Reshaping a minibinder against an Oscillospiraceae PPC domain

The starting design was an 82-residue helical minibinder with a long, acidic N-terminal loop, set against a PPC domain-containing protein from an Oscillospiraceae bacterium. All structures and binding effects here are model predictions, and experiments might show otherwise.

Target sequence: MFTACGKMARVVSFKLAPGDDLEAGLIAVCERYQLQNGVILSAFGSLQNAIVKNVISIPTVKYNAGYGEPTELEGPIELLGASGVICHTDEGKILPHIHILLSDRNANGFGGHLCPGTKVQITVEGAIAEFEGINMRKLMDHERNILIFRPEQL

Starting binder: SDFDDEDSDDPYSQRGVANQLADNVIKAAKKKGKDPKEVAAPDNKAFLEELYQELKKILPDQSDKWVRELAEAVLEEVRKRQ

Co-folded model of the target and the binder:
């Protein structure tokens, strides 16, 4: 278990425009304010499509799980919310990790890990909060040879 | 150089899964007294097909194309480690 305790600092309000890539748009918001440590408080609106990936059972790997093939959902589709953290590499590259909740015209619920190519239909509005006292790092896990998220106490 | 490497840093991504499966291929080859680099050679189409069929058994709901790409990524990762 890894934890860090801090305070909220700045909150950035945003509105994304038609045709914006949702993930790239959220990254651009963070880059504009050099926000490297944070959390998505809110993101909602309408999408032209959604590209998501979800965890599937993979019996032969550690934890018996991994992401399956990305699914494209045709729009228009509602973005009901986004849950995610704003992290960075030691080189300062912003790497958010974002899951989204969606609904269609029949009020069916969907979602998953947000992938590039998910585009705004009308608007996506919300807010991102910055942390103070917490370093939201993506670190090389030398045992797995992969980058992992680790909150770090300042 | 992979233009999708930003999305592949996720430990559960196709690349992350391929990384873990490569360990299994290397272990199995060594257990049989075979060189993992030769088993994973790009021209060893018989082994690629064998791996693909094994992956289809455990991932029956994924498309054929995606499972083949995973098998290829696994063998590429084996080659990189050798």
């Amino acid at each position: 278990m890894f934890t860090a305790c801090g305070k909220m600092a700045r909150v950035v309000s945003f509105k994304l425009a038609p045709g914006d890539d949702l993930e790239a748009g959220l990254i651009a918001v963070c880059e504009r304010y050099q926000l490297q440590n944070g959390v998505i408080l809110s993101a909602f609106g309408s999408l032209q499509n959604a590209i998501v990936k979800n965890v599937i059972s993979i019996p032969t790997v550690k934890y018996n799980a991994g992401y399956g093939e990305p699914t494209e959902l045709e729009g228009p589709i509602e973005l009901l919310g986004a849950s995610g953290v704003i992290c960075h590499t030691d080189e300062g590259k912003i790497l958010p990790h974002i899951h989204i909740l969606l609904s269609d015209r029949n009020a069916n619920g969907f979602g998953g890990h947000l992938c590039p190519g998910t585009k705004v239909q009308i608007t996506v509005e919300g807010a991102i909060a910055e942390f103070e006292g917490i370093n939201m790092r993506k670190l090389m896990d030398h045992e797995r040879n992969i980058l992992i998220f680790r909150p770090e106490q300042l | 150089s992979d233009f999708d490497d930003e999305d592949s840093d996720d430990p559960y991504s196709q690349r992350g899964v391929a990384n873990q499966l490569a360990d299994n291929v290397i272990k199995a080859a060594k257990k049989k007294g075979k060189d993992p680099k030769e088993v994973a050679a790009p021209d060893n189409k018989a082994f690629l097909e064998e791996l693909y069929q094994e992956l289809k058994k455990i991932l029956p709901d994924q498309s054929d194309k995606w499972v083949r790409e995973l098998a290829e990524a696994v063998l590429e990762e084996v080659r990189k480690r050798q």

The binder's loop lay across the target's strands, where binder Y12 paired backbones with target Y67. Its first helix ran between the target's I58–K62 stretch and R144, while binder Q62, S63 and W66 gathered around target E69. Each trial swapped binder residues in the best design so far, the baseline.

Trial 1. The D9S change seemed to do nothing for predicted binding. The loop aspartate had rested against target L147, whereas the smaller, neutral serine only grazed target L147 and K138. That contact apparently mattered little, and the baseline stood.

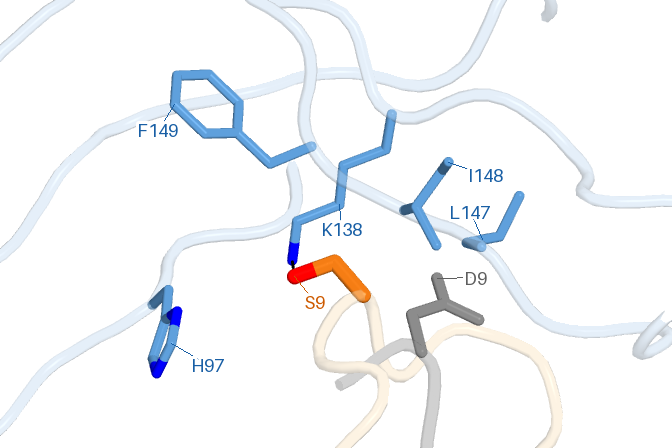
D9S near target H97, K138 and L147, with the old binder overlaid on the new pose, the old side chain gray, the new one orange and target residues blue. Throughout, dashed lines are the polar contacts of just the one model drawn; only those that persist from model to model count as bonds in the text.

Trial 2. Introducing E6P, D9S and Q20D raised predicted binding, making this the baseline. Binder P6 paired backbones with target L147, S9 reached target H97, and D7 took over E6's salt bridge to target K93. On the first helix, D20 kept glutamine's contacts and added a salt bridge to target R144. That charge pairing plausibly helped, though it was not tested alone.

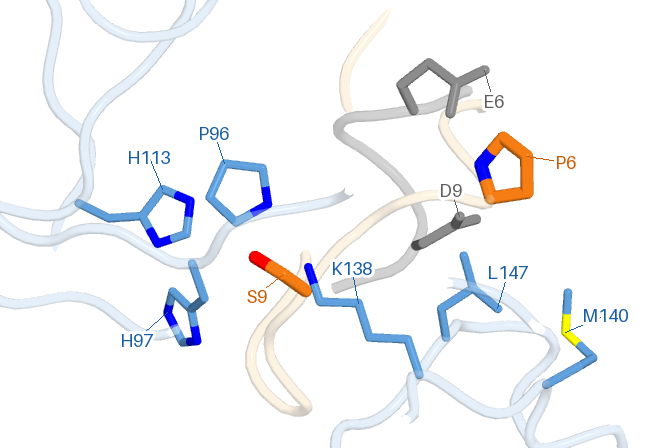
D9S and E6P near target H97, K138 and L147, with the old binder overlaid on the new pose.

Trial 3. From what the model said, P6M, P11L and D20Y likely diminished binding. Binder M6 and L11 found greasy contacts, but the pose shifted. Y20 still lay against target V61 and K62, yet lost the R144 salt bridge and the K62 backbone hydrogen bond, perhaps a poor trade beside positive charges.

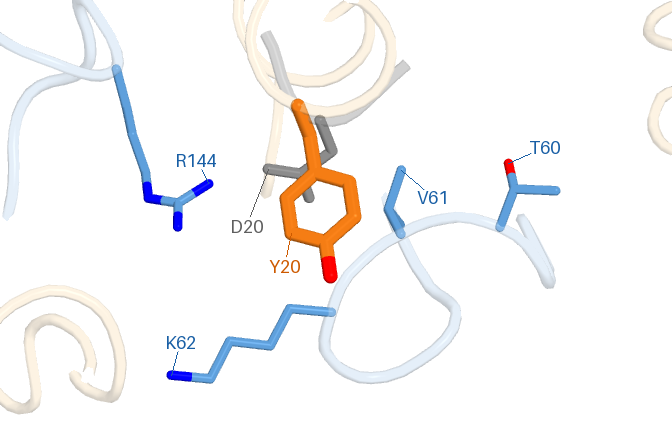
D20Y beside target T60, V61, K62 and R144.

Trial 4. Carrying S13D and R15Q, the modelled complex appeared less stable than the baseline. Binder D13 gained a salt bridge to target K53, but neighboring Q14 lost its hydrogen bond there. Q15 also gave up arginine's hold on target N145 and I146. The new charge pair apparently could not cover these losses.

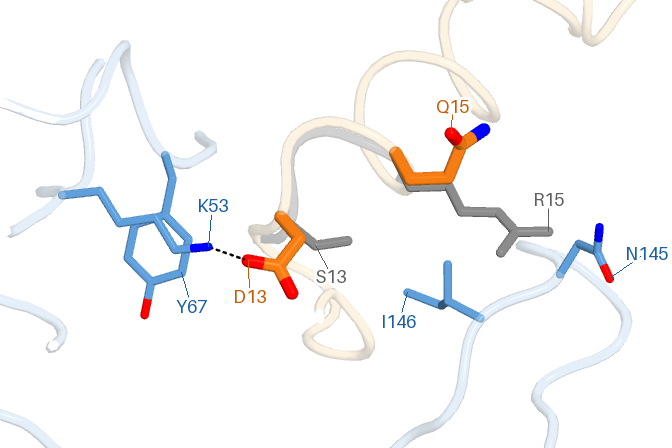
R15Q and S13D with target K53, Y67, N145 and I146.

Trial 5. The R15M, N19G and Q62V swaps seemed to leave predicted binding unchanged, so none was kept. Binder M15 lost arginine's hydrogen bonds but still leaned on target N145 and I146. G19 let go of target R144, and V62 only brushed target I56 and E69, at little apparent net cost.

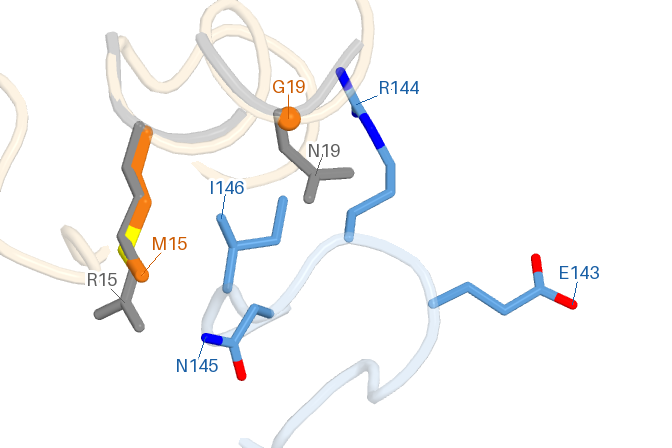
R15M and N19G beside target E143 through I146.

Trial 6. Introducing R15V alone left predicted binding intact, and the baseline stayed. Valine cannot make arginine's side-chain hydrogen bond to target N145, but it still met target I146. Nonpolar contact therefore seemed sufficient at this position.

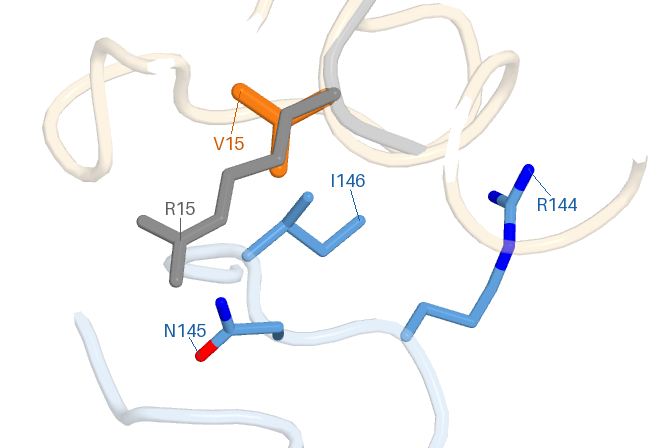
R15V beside target R144, N145 and I146.

Trial 7. According to the model, S9D, Q14E, R15N and S63E likely weakened binding. Binder D9 hydrogen-bonded to target H113, E14 formed a salt bridge with target K53, and E63 placed an acid against target E69. N15 lost target I146, as Q15 had. Charge repulsion or that lost nonpolar contact could have been responsible.

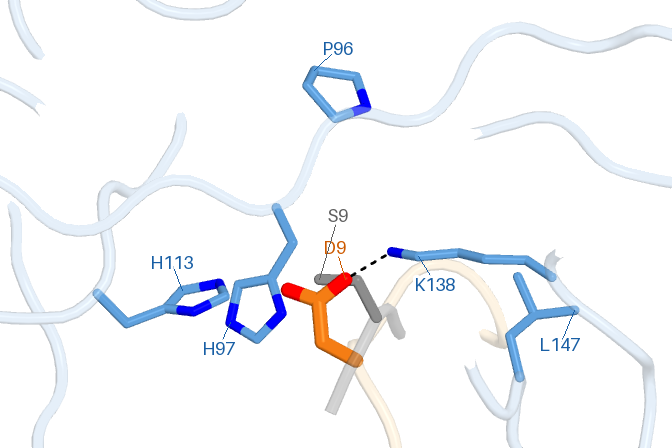
S9D among target P96, H97, H113, K138 and L147.

Trial 8. With D2E, Q14P, G16A and N19Y, the modelled complex appeared more stable and became the baseline. Binder Y19 spread over target E143 and R144 and hydrogen-bonded to the E143 backbone. E2 stayed peripheral, while P14 and A16 gave up hydrogen bonds. The broader tyrosine contact may have helped, as might proline and alanine steadying the start of the helix.

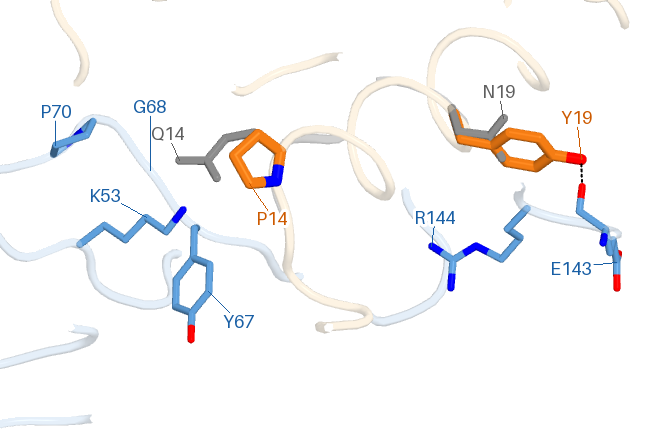
N19Y and Q14P with target K53, Y67, E143 and R144.

Trial 9. The V74T change seemed to make no difference to predicted binding and was dropped. Neither valine nor the similarly shaped, more polar threonine reached the target from the binder's fourth helix.

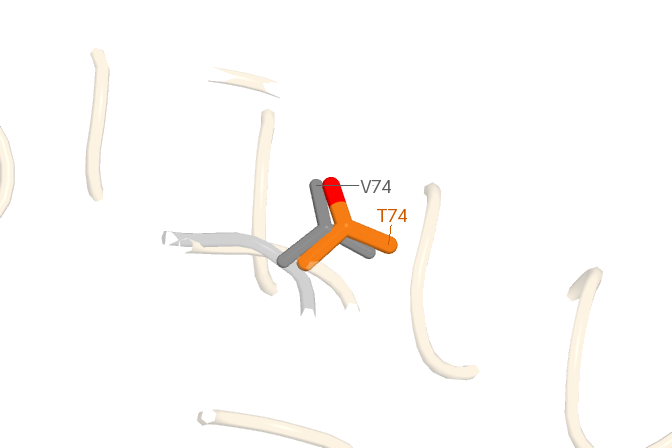
V74T, with no target residue close enough to draw.

Trial 10. Introducing S9L, D10F and Y12H lowered predicted binding. Binder L9 lost serine's hydrogen bond to target K138, and F10 lost aspartate's bonds to target Y67 and H97. H12 kept the backbone pairing with target Y67 but no longer nestled against it or target V55. This loop may have needed both its polar groups and the larger ring.

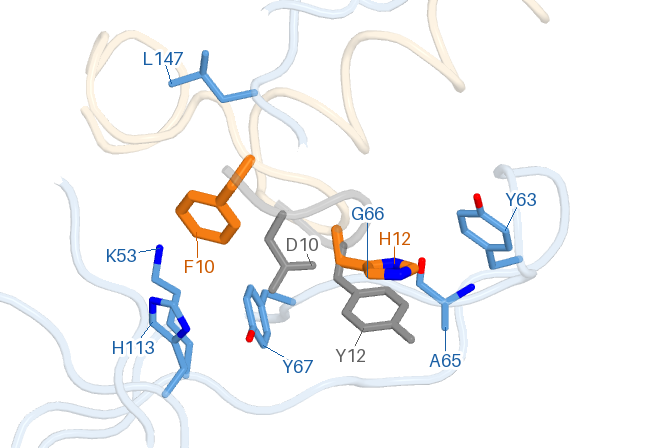
Y12H and D10F near target Y63, G66, Y67 and H113.

Trial 11. From what the model said, P11W and P14L likely had no effect on binding, and neither was kept. Binder W11 extended proline's contact with target Y63 to target K62, R144, I146 and I148, while L14 only skimmed target Y67. Binder Y12 and D20 each lost some contact, perhaps offsetting the added bulk.

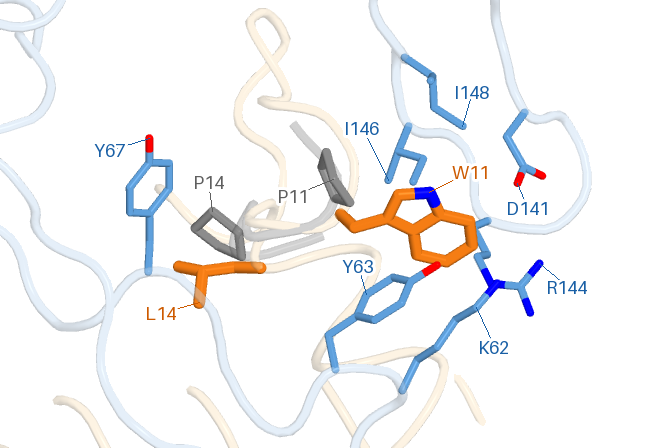
P11W and P14L near target Y63, Y67, I146 and I148.

Trial 12. Carrying P11L and R15V, the complex appeared more stable in the model, and both swaps joined the baseline. Binder L11 bridged target Y63 and I148, V15 kept target I146, and D10 gained backbone pairing with target L147. Both side chains suited this greasy patch. R15V had been neutral on an earlier baseline, which hints at leucine's role without isolating it.

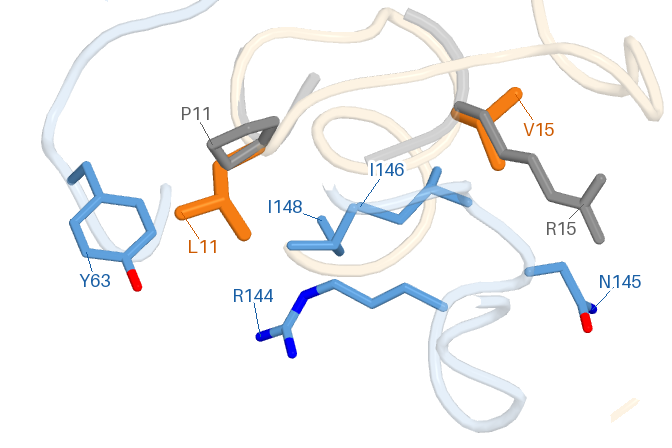
R15V and P11L beside target Y63, I146 and I148.

Trial 13. The Y12F, N24T, I58M and W66H swaps seemed to hurt predicted binding. Binder F12 preserved tyrosine's main contacts, and M58 stayed on target P59. However, T24 lost asparagine's hydrogen bond to the target T60 backbone, and the smaller H66 no longer covered target G68. Binder D10's backbone pairing also disappeared, leaving several possible causes.

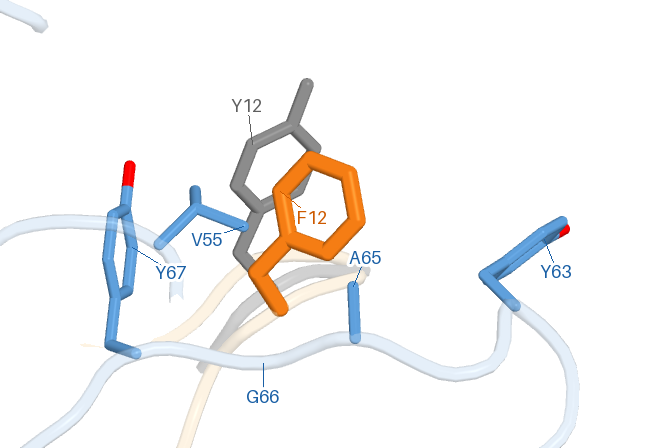
Y12F among target V55, Y63, A65, G66 and Y67.

Trial 14. Introducing P6E, D7G, L11G and Y19N reduced predicted binding. Binder E6 remained marginal, G7 lost the salt bridge to target K93, and G11 abandoned target Y63 and I148. N19 traded tyrosine's broad contact for a hydrogen bond to the target R144 backbone. Less buried surface and a floppier loop probably contributed.

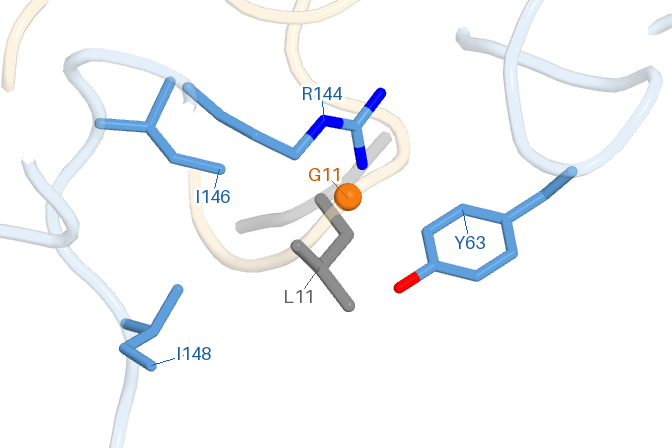
L11G near target Y63, R144, I146 and I148.

Trial 15. By the model's account, D61K likely left binding unchanged, so the baseline stood. This binder loop position made no lasting contact with the target as either an acid or a base.

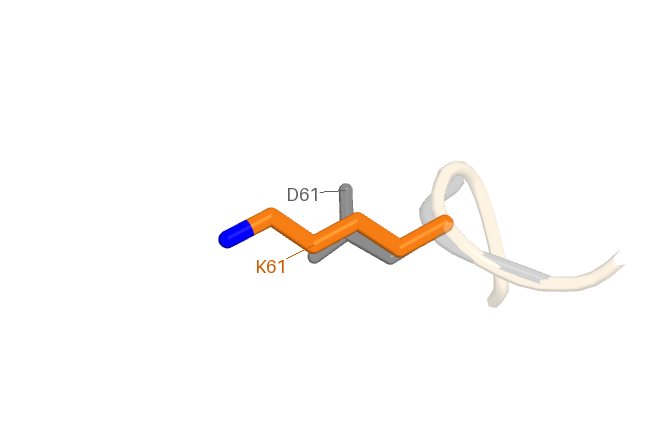
D61K, with no target residue within drawing range.

Trial 16. With A18V, the modelled complex appeared more stable and became the baseline. Neither residue held the target from this first-helix position, so direct contacts did not explain the gain. The loop did rearrange: binder D7 switched its salt bridge from target K93 to K53, P6 settled on target M140, and S8 bonded to the target P96 backbone. Valine may have acted through the binder's own shape.

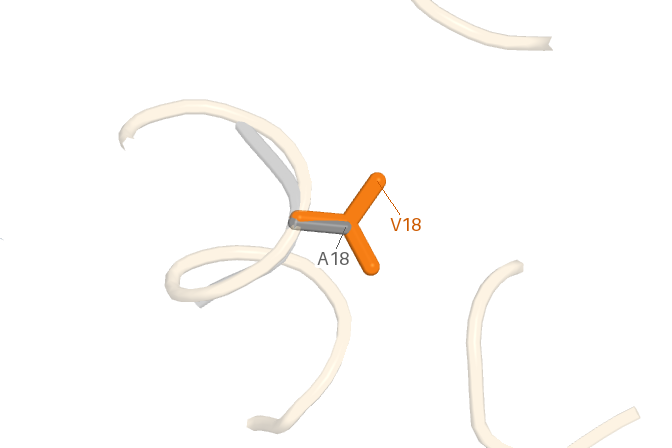
A18V, with no target residue near enough to show.

Trial 17. The K34Q, V74T and E76K swaps seemed to do nothing for predicted binding and were left out. All sat off the interface, in a binder loop and the fourth helix, where changes of charge and polarity had no target partner.

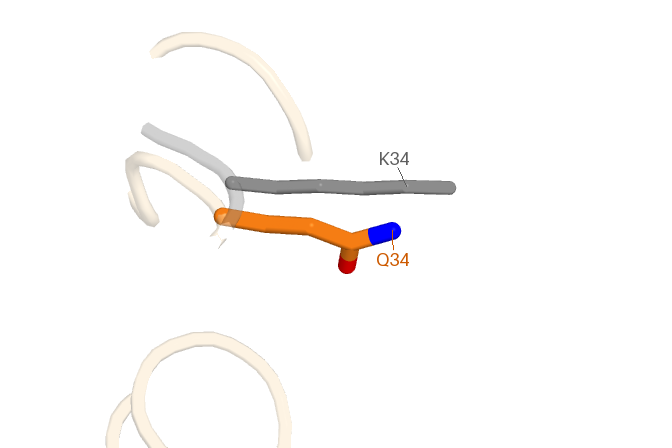
K34Q, with no target residue drawn nearby.

The best design came from trial 16 and carried D2E, E6P, D9S, P11L, Q14P, R15V, G16A, A18V, N19Y and Q20D. It was predicted to bind far better than the start, with a confidently modelled interface.

Final binder: SEFDDPDSSDLYSPVAVVYDLADNVIKAAKKKGKDPKEVAAPDNKAFLEELYQELKKILPDQSDKWVRELAEAVLEEVRKRQ

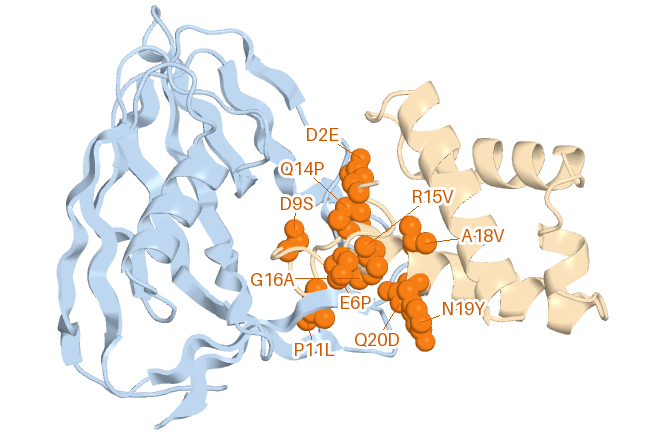
The whole final complex, with the target pale blue, the binder pale orange and side chains that differ from the start as orange spheres.

For this target, the predictions favor nonpolar side chains at binder positions 11 and 15, against target Y63, I148 and I146, and a large aromatic at 12, paired with target Y67. They favor tyrosine at 19 over target E143 and R144, an acid at 20 for target R144, and small polar or acidic residues at 7–10, near target K53 and H97. Valine at 18 appears to help indirectly. Binder V17, L21 and I58 supply nonpolar cover for the target's I58–V61 stretch, N24 bonds to its backbone, and S63 and W66 hold target E69.

The predictions argue against glycines at 7 and 11, bulky greasy residues at 9 and 10, glutamine or asparagine at 15, losing the acid at 20, and placing an acid against target E69. Those warnings all come from combined swaps, so each remains tentative.